Biochemist: What surface of the target does the binder cover?

Structural biologist: The target is a host attachment protein from Oceanospirillales. The binder, a 73-residue minibinder, lays two helices across several of its strands and the neighboring loops. All structures and outcomes here are computed, with binding inferred from models of the complex rather than measured.

Biochemist: The target sequence is: MTAWILVANGGVARIFSSNSTREFNELEAFTNPFNRLHEGDLVTDRNGMGKNSSSNHTESYEQPSAKKHEQEKFAGQLSERLDKAFNQHEFQSLHLICSPAFLGLLRQKLSSNVGNAVKTEVQKNLVTHPVDEIRAQLPKLL

The starting binder is: MTGLERRQLEQHGRFLPFLMPYLRRRAAFLRYLLERGGLDPGSPRAREVREDLAEVYEMMEDAAEAQRKLAAQ

This is the structural model for those sequences.
């Protein structure tokens, strides 16, 4: 039985897995505009290979008036990632620790299947916090 | 410190190099908006930008503290 924990705000997300011993493994991290760090790929050769400036020359995303749209897009991308993982049986329960505004956006994007797997929702921005503080927000049994 | 605590610090340490460039870029953009973005300093929009910037600085402080704890291992 594998639990996943999503810790996120509108600009940063972290995904952990947890087993029955409450040992958290960080699986992935994301930033908005969407960029991804996989478990075991702490140094991304592709990110460092002159894609420095990469094909993401979309300066329009920095418009302040588009802030909510950018966060809705980020929530949608995270929802797609969660839906894929759920359908592949990578987790059976999901715990959300999200800033209040972003949690609302994410809820709107979650599939019914993933939404039914959600066991905990905590409205806090803990994306920078160490895992022991994250774990403290969750039930002892996951 | 326990083996679990050490592993948790190591996982956090793998995240920080990914996070810090994002926070620095975000802060630079928000400062640019306040200094050269043409915002009325007293406007609600300028206040929102200042609040966002303060949150980024808090996140940077938290990340710096985590790095110090990892380095003390």

The first variant combines F15→Y and M59→F. What do those binder residues touch?

Structural biologist: F15, in the first helix, rests against target V12, R14 and A29; M59, in the second, meets target T128. The pair is disfavored by the calculation. No reliable pose emerges, and the effects of the two substitutions cannot be separated.

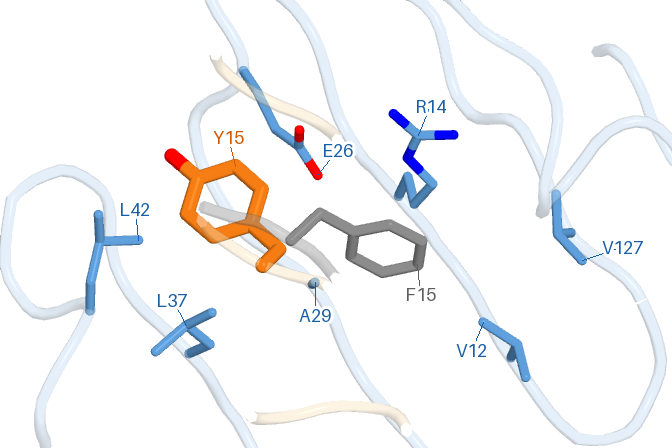
F15→Y overlaid on the earlier pose near target V12, R14 and A29, with the old side chain gray, the new one orange and target residues blue. The close-ups each come from a single predicted structure, whose polar contacts are dashed; a bond that most other predictions lack is treated as absent in the text.

Biochemist: What about F18→A?

Structural biologist: F18 lies across target A29, F30, T31, N35, R36 and L37. Predicted affinity is about unchanged. Alanine makes no lasting contact, but the binder shifts, its L16 reaching target T128 and its Y22 hydrogen bonding to the target N32 backbone. Those gains may offset the missing ring.

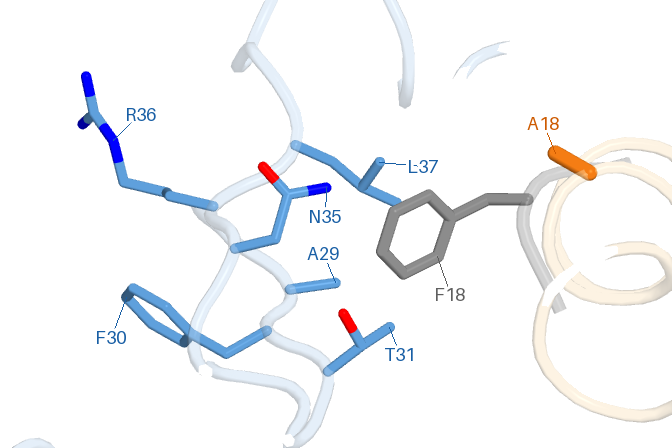
F18→A beside target A29, F30, T31 and L37.

Biochemist: And R26→M with E48→F?

Structural biologist: Binder R26 sits near the like charge of target K67, which binder E48 only grazes. This variant comes out behind in the prediction, without a trustworthy pose. Any relief of repulsion appears insufficient, though either substitution could be responsible.

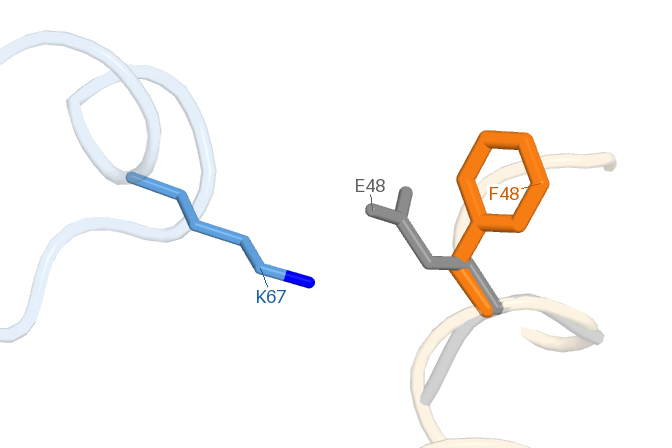
E48→F overlaid on the earlier pose near target K67.

Biochemist: How does F15→Q fare?

Structural biologist: It replaces the ring against target V12, R14 and A29, and predicted affinity falls. The model cannot place the binder with confidence. A flexible polar amide probably covers this partly nonpolar patch poorly.

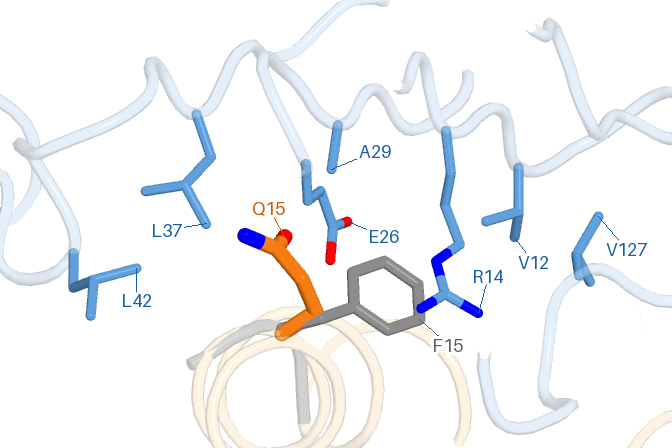
F15→Q overlaid on the earlier pose near target V12, R14 and A29.

Biochemist: And M59→Q?

Structural biologist: Methionine there leans on target T128. Glutamine is computed to be unfavorable, and the pose becomes uncertain. The side chains are similar in length, so methionine's nonpolar character may be what matters.

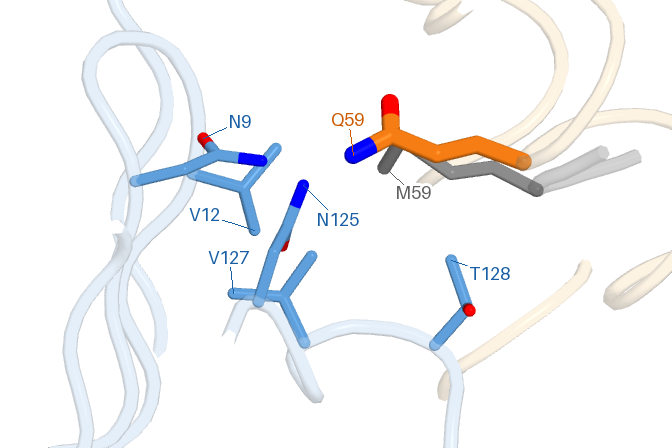
M59→Q near target N125, V127 and T128.

Biochemist: What happens with F29→T?

Structural biologist: F29, in the first helix, contacts target E62. The prediction hardly moves. Threonine only brushes E62, while binder Q11 picks up target E26, so the ring seems dispensable here.

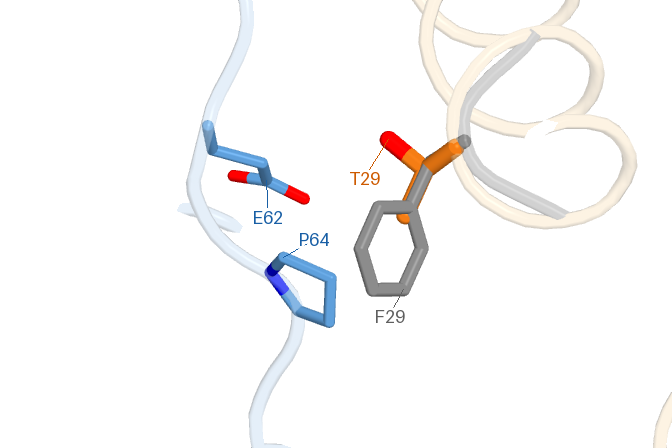
F29→T near target E62 and P64, with the old binder overlaid on the new pose.

Biochemist: Suppose Q8→W accompanies M59→Q.

Structural biologist: Binder Q8 touches target V131, and M59 touches target T128. The result is a poorer predicted binder with no dependable pose. M59→Q is already unfavorable alone, so this says little about tryptophan.

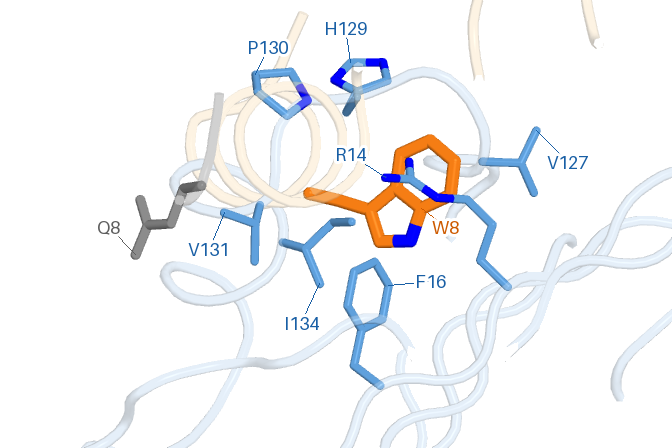
Q8→W overlaid on the earlier pose near target H129, P130 and V131.

Biochemist: What about F15→I with F29→L?

Structural biologist: The rings they replace meet target V12, R14 and A29, and target E62, respectively. This variant comes out roughly level. I15 contacts target R14, E26 and A29, L29 has no stable partner, and binder Q11 loses its hydrogen bond to target N25. Nonpolar bulk at 15 may preserve what glutamine cannot.

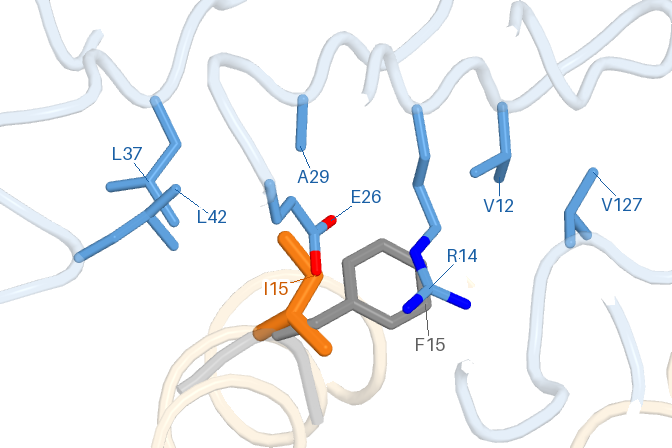
F15→I among target V12, R14, E26 and A29.

Biochemist: And the charge reversal E48→K?

Structural biologist: E48, in the second helix, has only a glancing contact with target K67. Lysine is disfavored by the calculation, leaving the placement unresolved. Repulsion from K67 is plausible, though such a faint original contact is limited evidence.

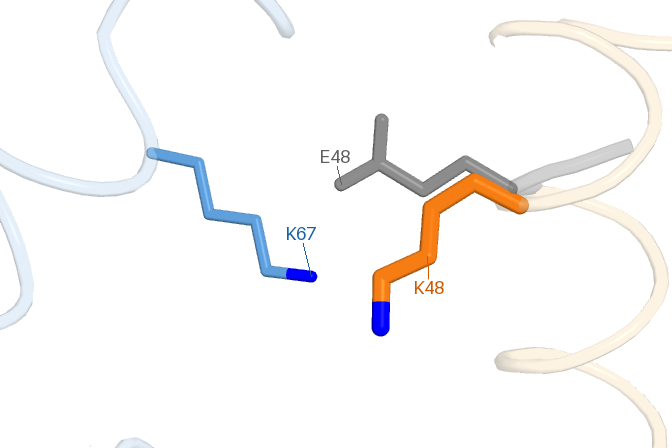
E48→K overlaid on the earlier pose near target K67.

Biochemist: What does P17→R do?

Structural biologist: P17 sits within the first helix and has no persistent target contact. Predicted affinity rises sharply, and this variant becomes the running best. Arginine makes no lasting contact either. Elsewhere, binder Y22 gains packing and a backbone hydrogen bond with target N32, and binder E48 hydrogen bonds to target S65, although some contacts go, including the salt bridge from binder D52 to target K67. Proline lacks the amide hydrogen needed for helical hydrogen bonding, so replacing it may let the helix seat better.

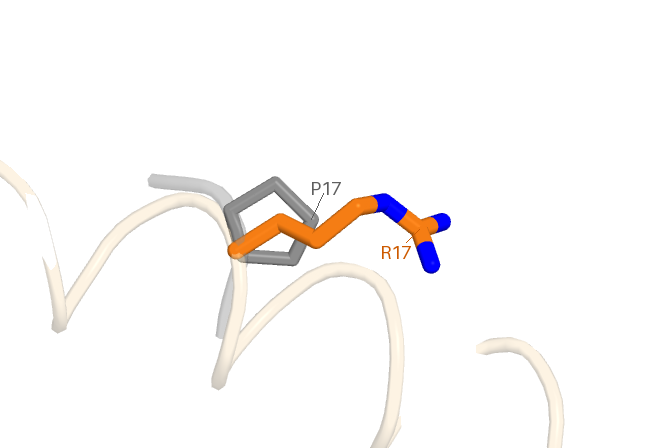
P17→R, with the old binder overlaid on the new pose and no target residue close enough to draw.

Biochemist: With R17 carried forward, how does Q11→F compare?

Structural biologist: In the running best, Q11 lies against target E26. Phenylalanine comes out far behind in the prediction. It reaches target E26, L37, H38 and E39, but the binder moves, breaking the links from its E48 to target S65 and its E55 to target K67. A large nonpolar ring may suit these acidic surroundings poorly, despite touching more.

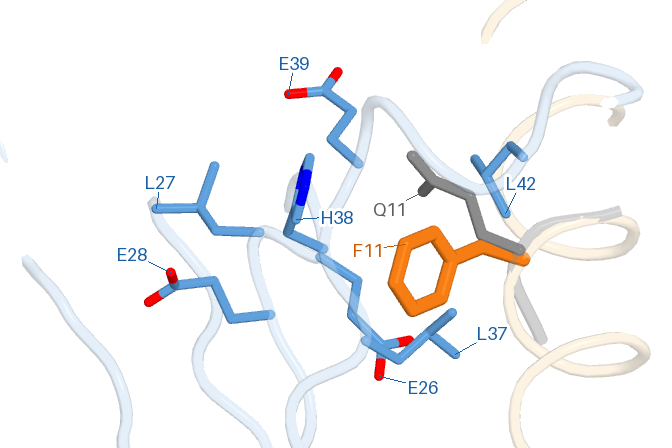
F11 from Q11→F near target E26, L37, H38 and E39, with the old binder overlaid on the new pose.

Biochemist: And L4→D with F18→V?

Structural biologist: Binder L4 contacts target E23, while F18 now covers target A29, T31 and R36. Together the substitutions are computed to be unfavorable. The pose changes, V18 moves to target L37 and L42, and D4 sits beside the like charge of E23. Since alanine is tolerated at 18 in the starting binder, that repulsion is the likelier cause, though it is not isolated.

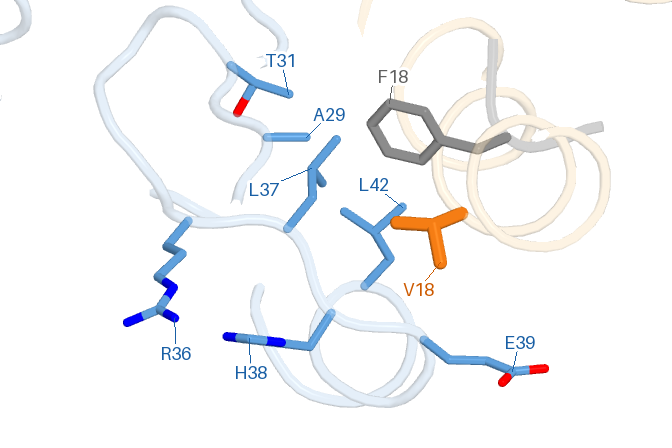
F18→V near target A29, T31, L37 and L42.

Biochemist: What about H12→E with E55→K?

Structural biologist: Binder H12 hydrogen bonds to the target T128 backbone and rests on H129 and P130 in that loop. Binder E55 forms a salt bridge with target K67. Predicted affinity falls steeply. In a shifted pose, E12 bonds to the target V131 backbone instead, and K55 has no regular partner. Losing either the ring or the charge pairing could explain it.

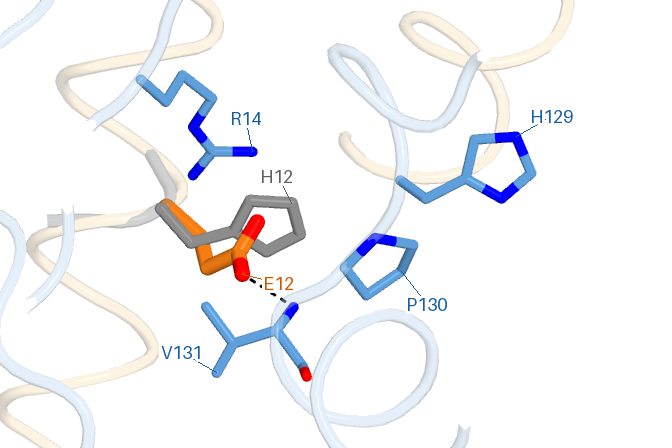
H12→E near target H129, P130 and V131, with the old binder overlaid on the new pose.

Biochemist: And H12→Y with F15→Y?

Structural biologist: H12 holds that same target loop, and F15 covers target V12, R14 and A29. This is a better predicted binder and becomes the running best. Y12 keeps the loop contacts and adds packing against target T128. Y15 keeps its patch and adds target V127, including a backbone hydrogen bond. As the binder shifts, its D52 regains target K67, and its E55 leaves K67 for target N125.

Tyrosine offers both a ring and a hydroxyl, which may suit exposed backbone beside nonpolar surface, but neither substitution earns the credit alone. The earlier setback with F15→Y may therefore reflect M59→F or the different background.

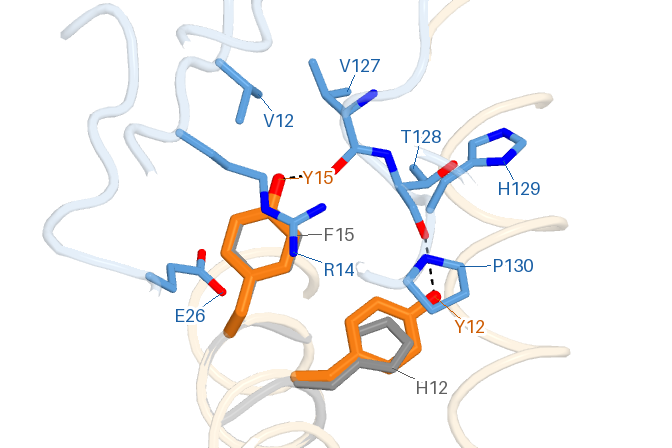
H12→Y and F15→Y near target V12, R14, V127, T128 and P130, with the old binder overlaid on the new pose.

Biochemist: Keeping both tyrosines and R17, what of Y22→S with P41→K?

Structural biologist: Binder Y22 hydrogen bonds to the backbone of target G11 and N32, and nestles against target G11, V12, T31 and F34. P41, in the binder's loop, stays off the interface. The calculation strongly disfavors the pair and finds no convincing pose. Serine is probably too short to replace tyrosine's contacts, although losing the proline could also disturb the loop.

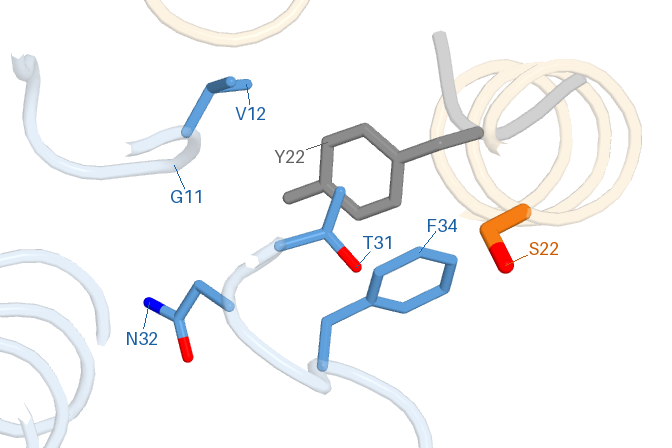
Y22→S overlaid on the earlier pose near target G11, V12, T31, N32 and F34.

Biochemist: How about F18→W with F29→M?

Structural biologist: Here F18 lies on target A29, F30 and T31, and F29 on target F34. Predicted affinity stays much the same. W18 adds target L37 and M29 moves to target T58, but the shift costs binder Y15 its packing with target V12 and V127. Gains and losses may cancel.

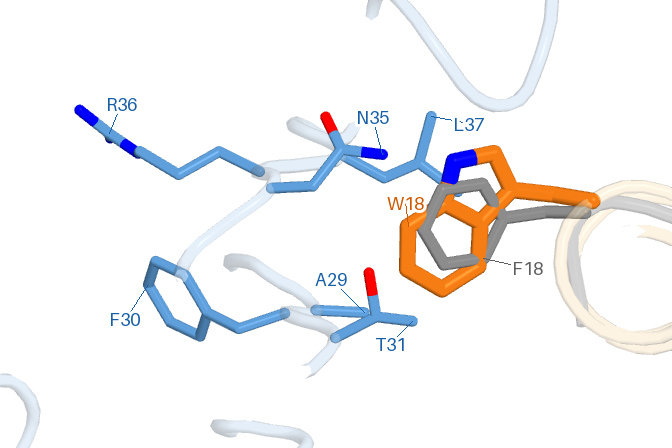
F18→W near target A29, F30, T31 and L37, with the old binder overlaid on the new pose.

Biochemist: And L4→F?

Structural biologist: L4, near the start of the first helix, touches target E23. The calculation shows no clear preference. The ring adds target F24, but the binder moves and its Y22, R26 and F29 leave target F34. Contact at one end of the helix seems traded for contact at the other.

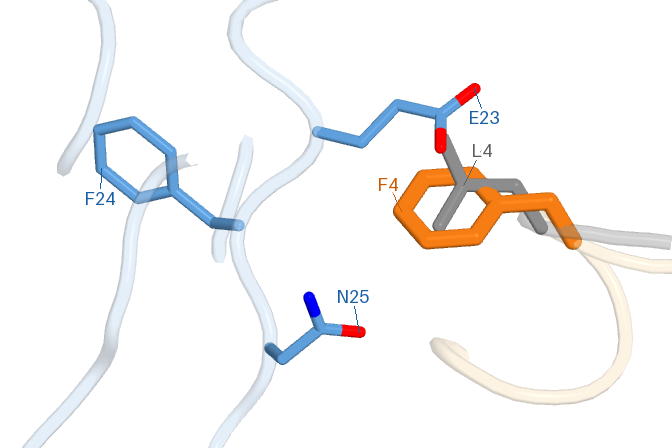
L4→F near target E23, F24 and N25, with the old binder overlaid on the new pose.

Biochemist: What about Q8→M with P44→N?

Structural biologist: Binder Q8 now hydrogen bonds to the target F24 backbone and touches target V131; P44, in the second helix, has no settled contact. This variant comes out well behind in the prediction. N44 finds no partner, while M8 lands on target V12, R14 and A29, and binder Y15 loses its packing with target V12 and V127. Methionine's side chain cannot replace that hydrogen bond, which may let the helix slip, though P44→N could contribute.

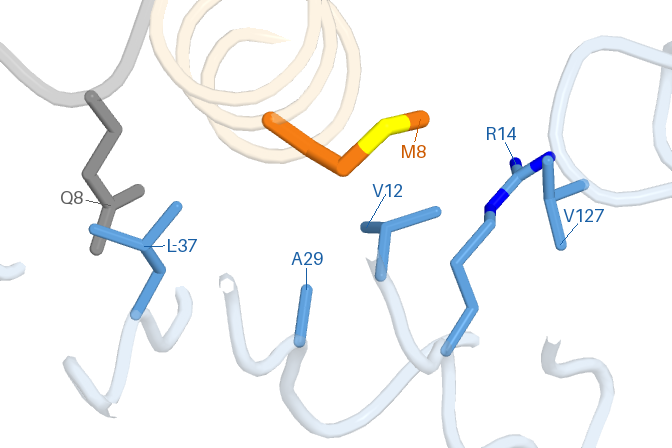
Q8→M near target V12, R14 and A29, with the old binder overlaid on the new pose.

Biochemist: And Y15→K with E48→N?

Structural biologist: Y15 covers target V12, R14, A29 and V127 and bonds to the V127 backbone; binder E48 now lacks a consistent partner. The pair is computed to be highly unfavorable, with no credible pose. Lysine removes the ring and would bring positive charge near target R14. That is a plausible cause, but E48→K shows that position 48 can matter too.

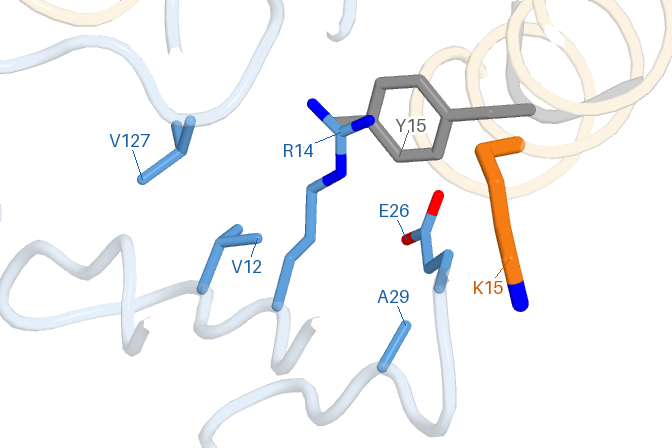
Y15→K near target V12, R14, A29 and V127.

Biochemist: Which design is best overall?

Structural biologist: The one carrying H12→Y, F15→Y and P17→R. It is a far better predicted binder than the start, with a confidently modelled interface.

Its sequence is: MTGLERRQLEQYGRYLRFLMPYLRRRAAFLRYLLERGGLDPGSPRAREVREDLAEVYEMMEDAAEAQRKLAAQ

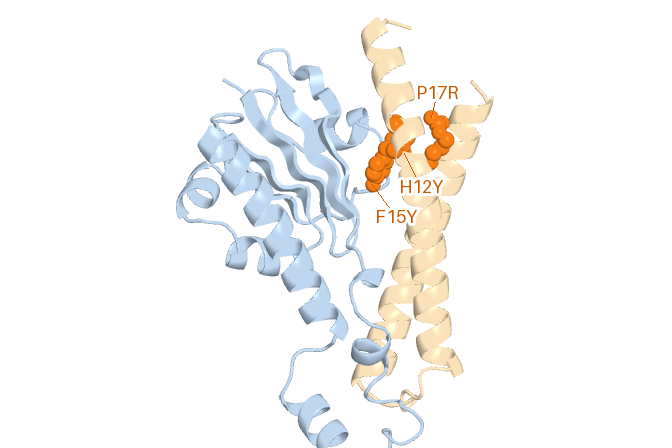
The whole final complex, with the target pale blue, the binder pale orange and side chains that differ from the start as orange spheres.

Biochemist: So what does this target want from a binder?

Structural biologist: The predictions favor a first helix with arginine in place of proline at 17, presenting tyrosines at 12, 15 and 22. These combine packing with backbone hydrogen bonds: Y12 at target T128 to P130, Y15 between target V12 and V127, and Y22 around target G11, N32 and F34. They also favor keeping binder Q8 by the target F24 backbone and methionine at 59 against target T128. Acidic binder D52 and E55 complement target K67 and N125, while binder positions 18 and 29 tolerate varied side chains.

The calculations argue against glutamine at binder positions 15 or 59, phenylalanine at 11 and lysine at 48. Less certainly, because the evidence comes from paired substitutions, they discourage acids at 4 or 12, lysine at 15 or 55, and a small residue at 22.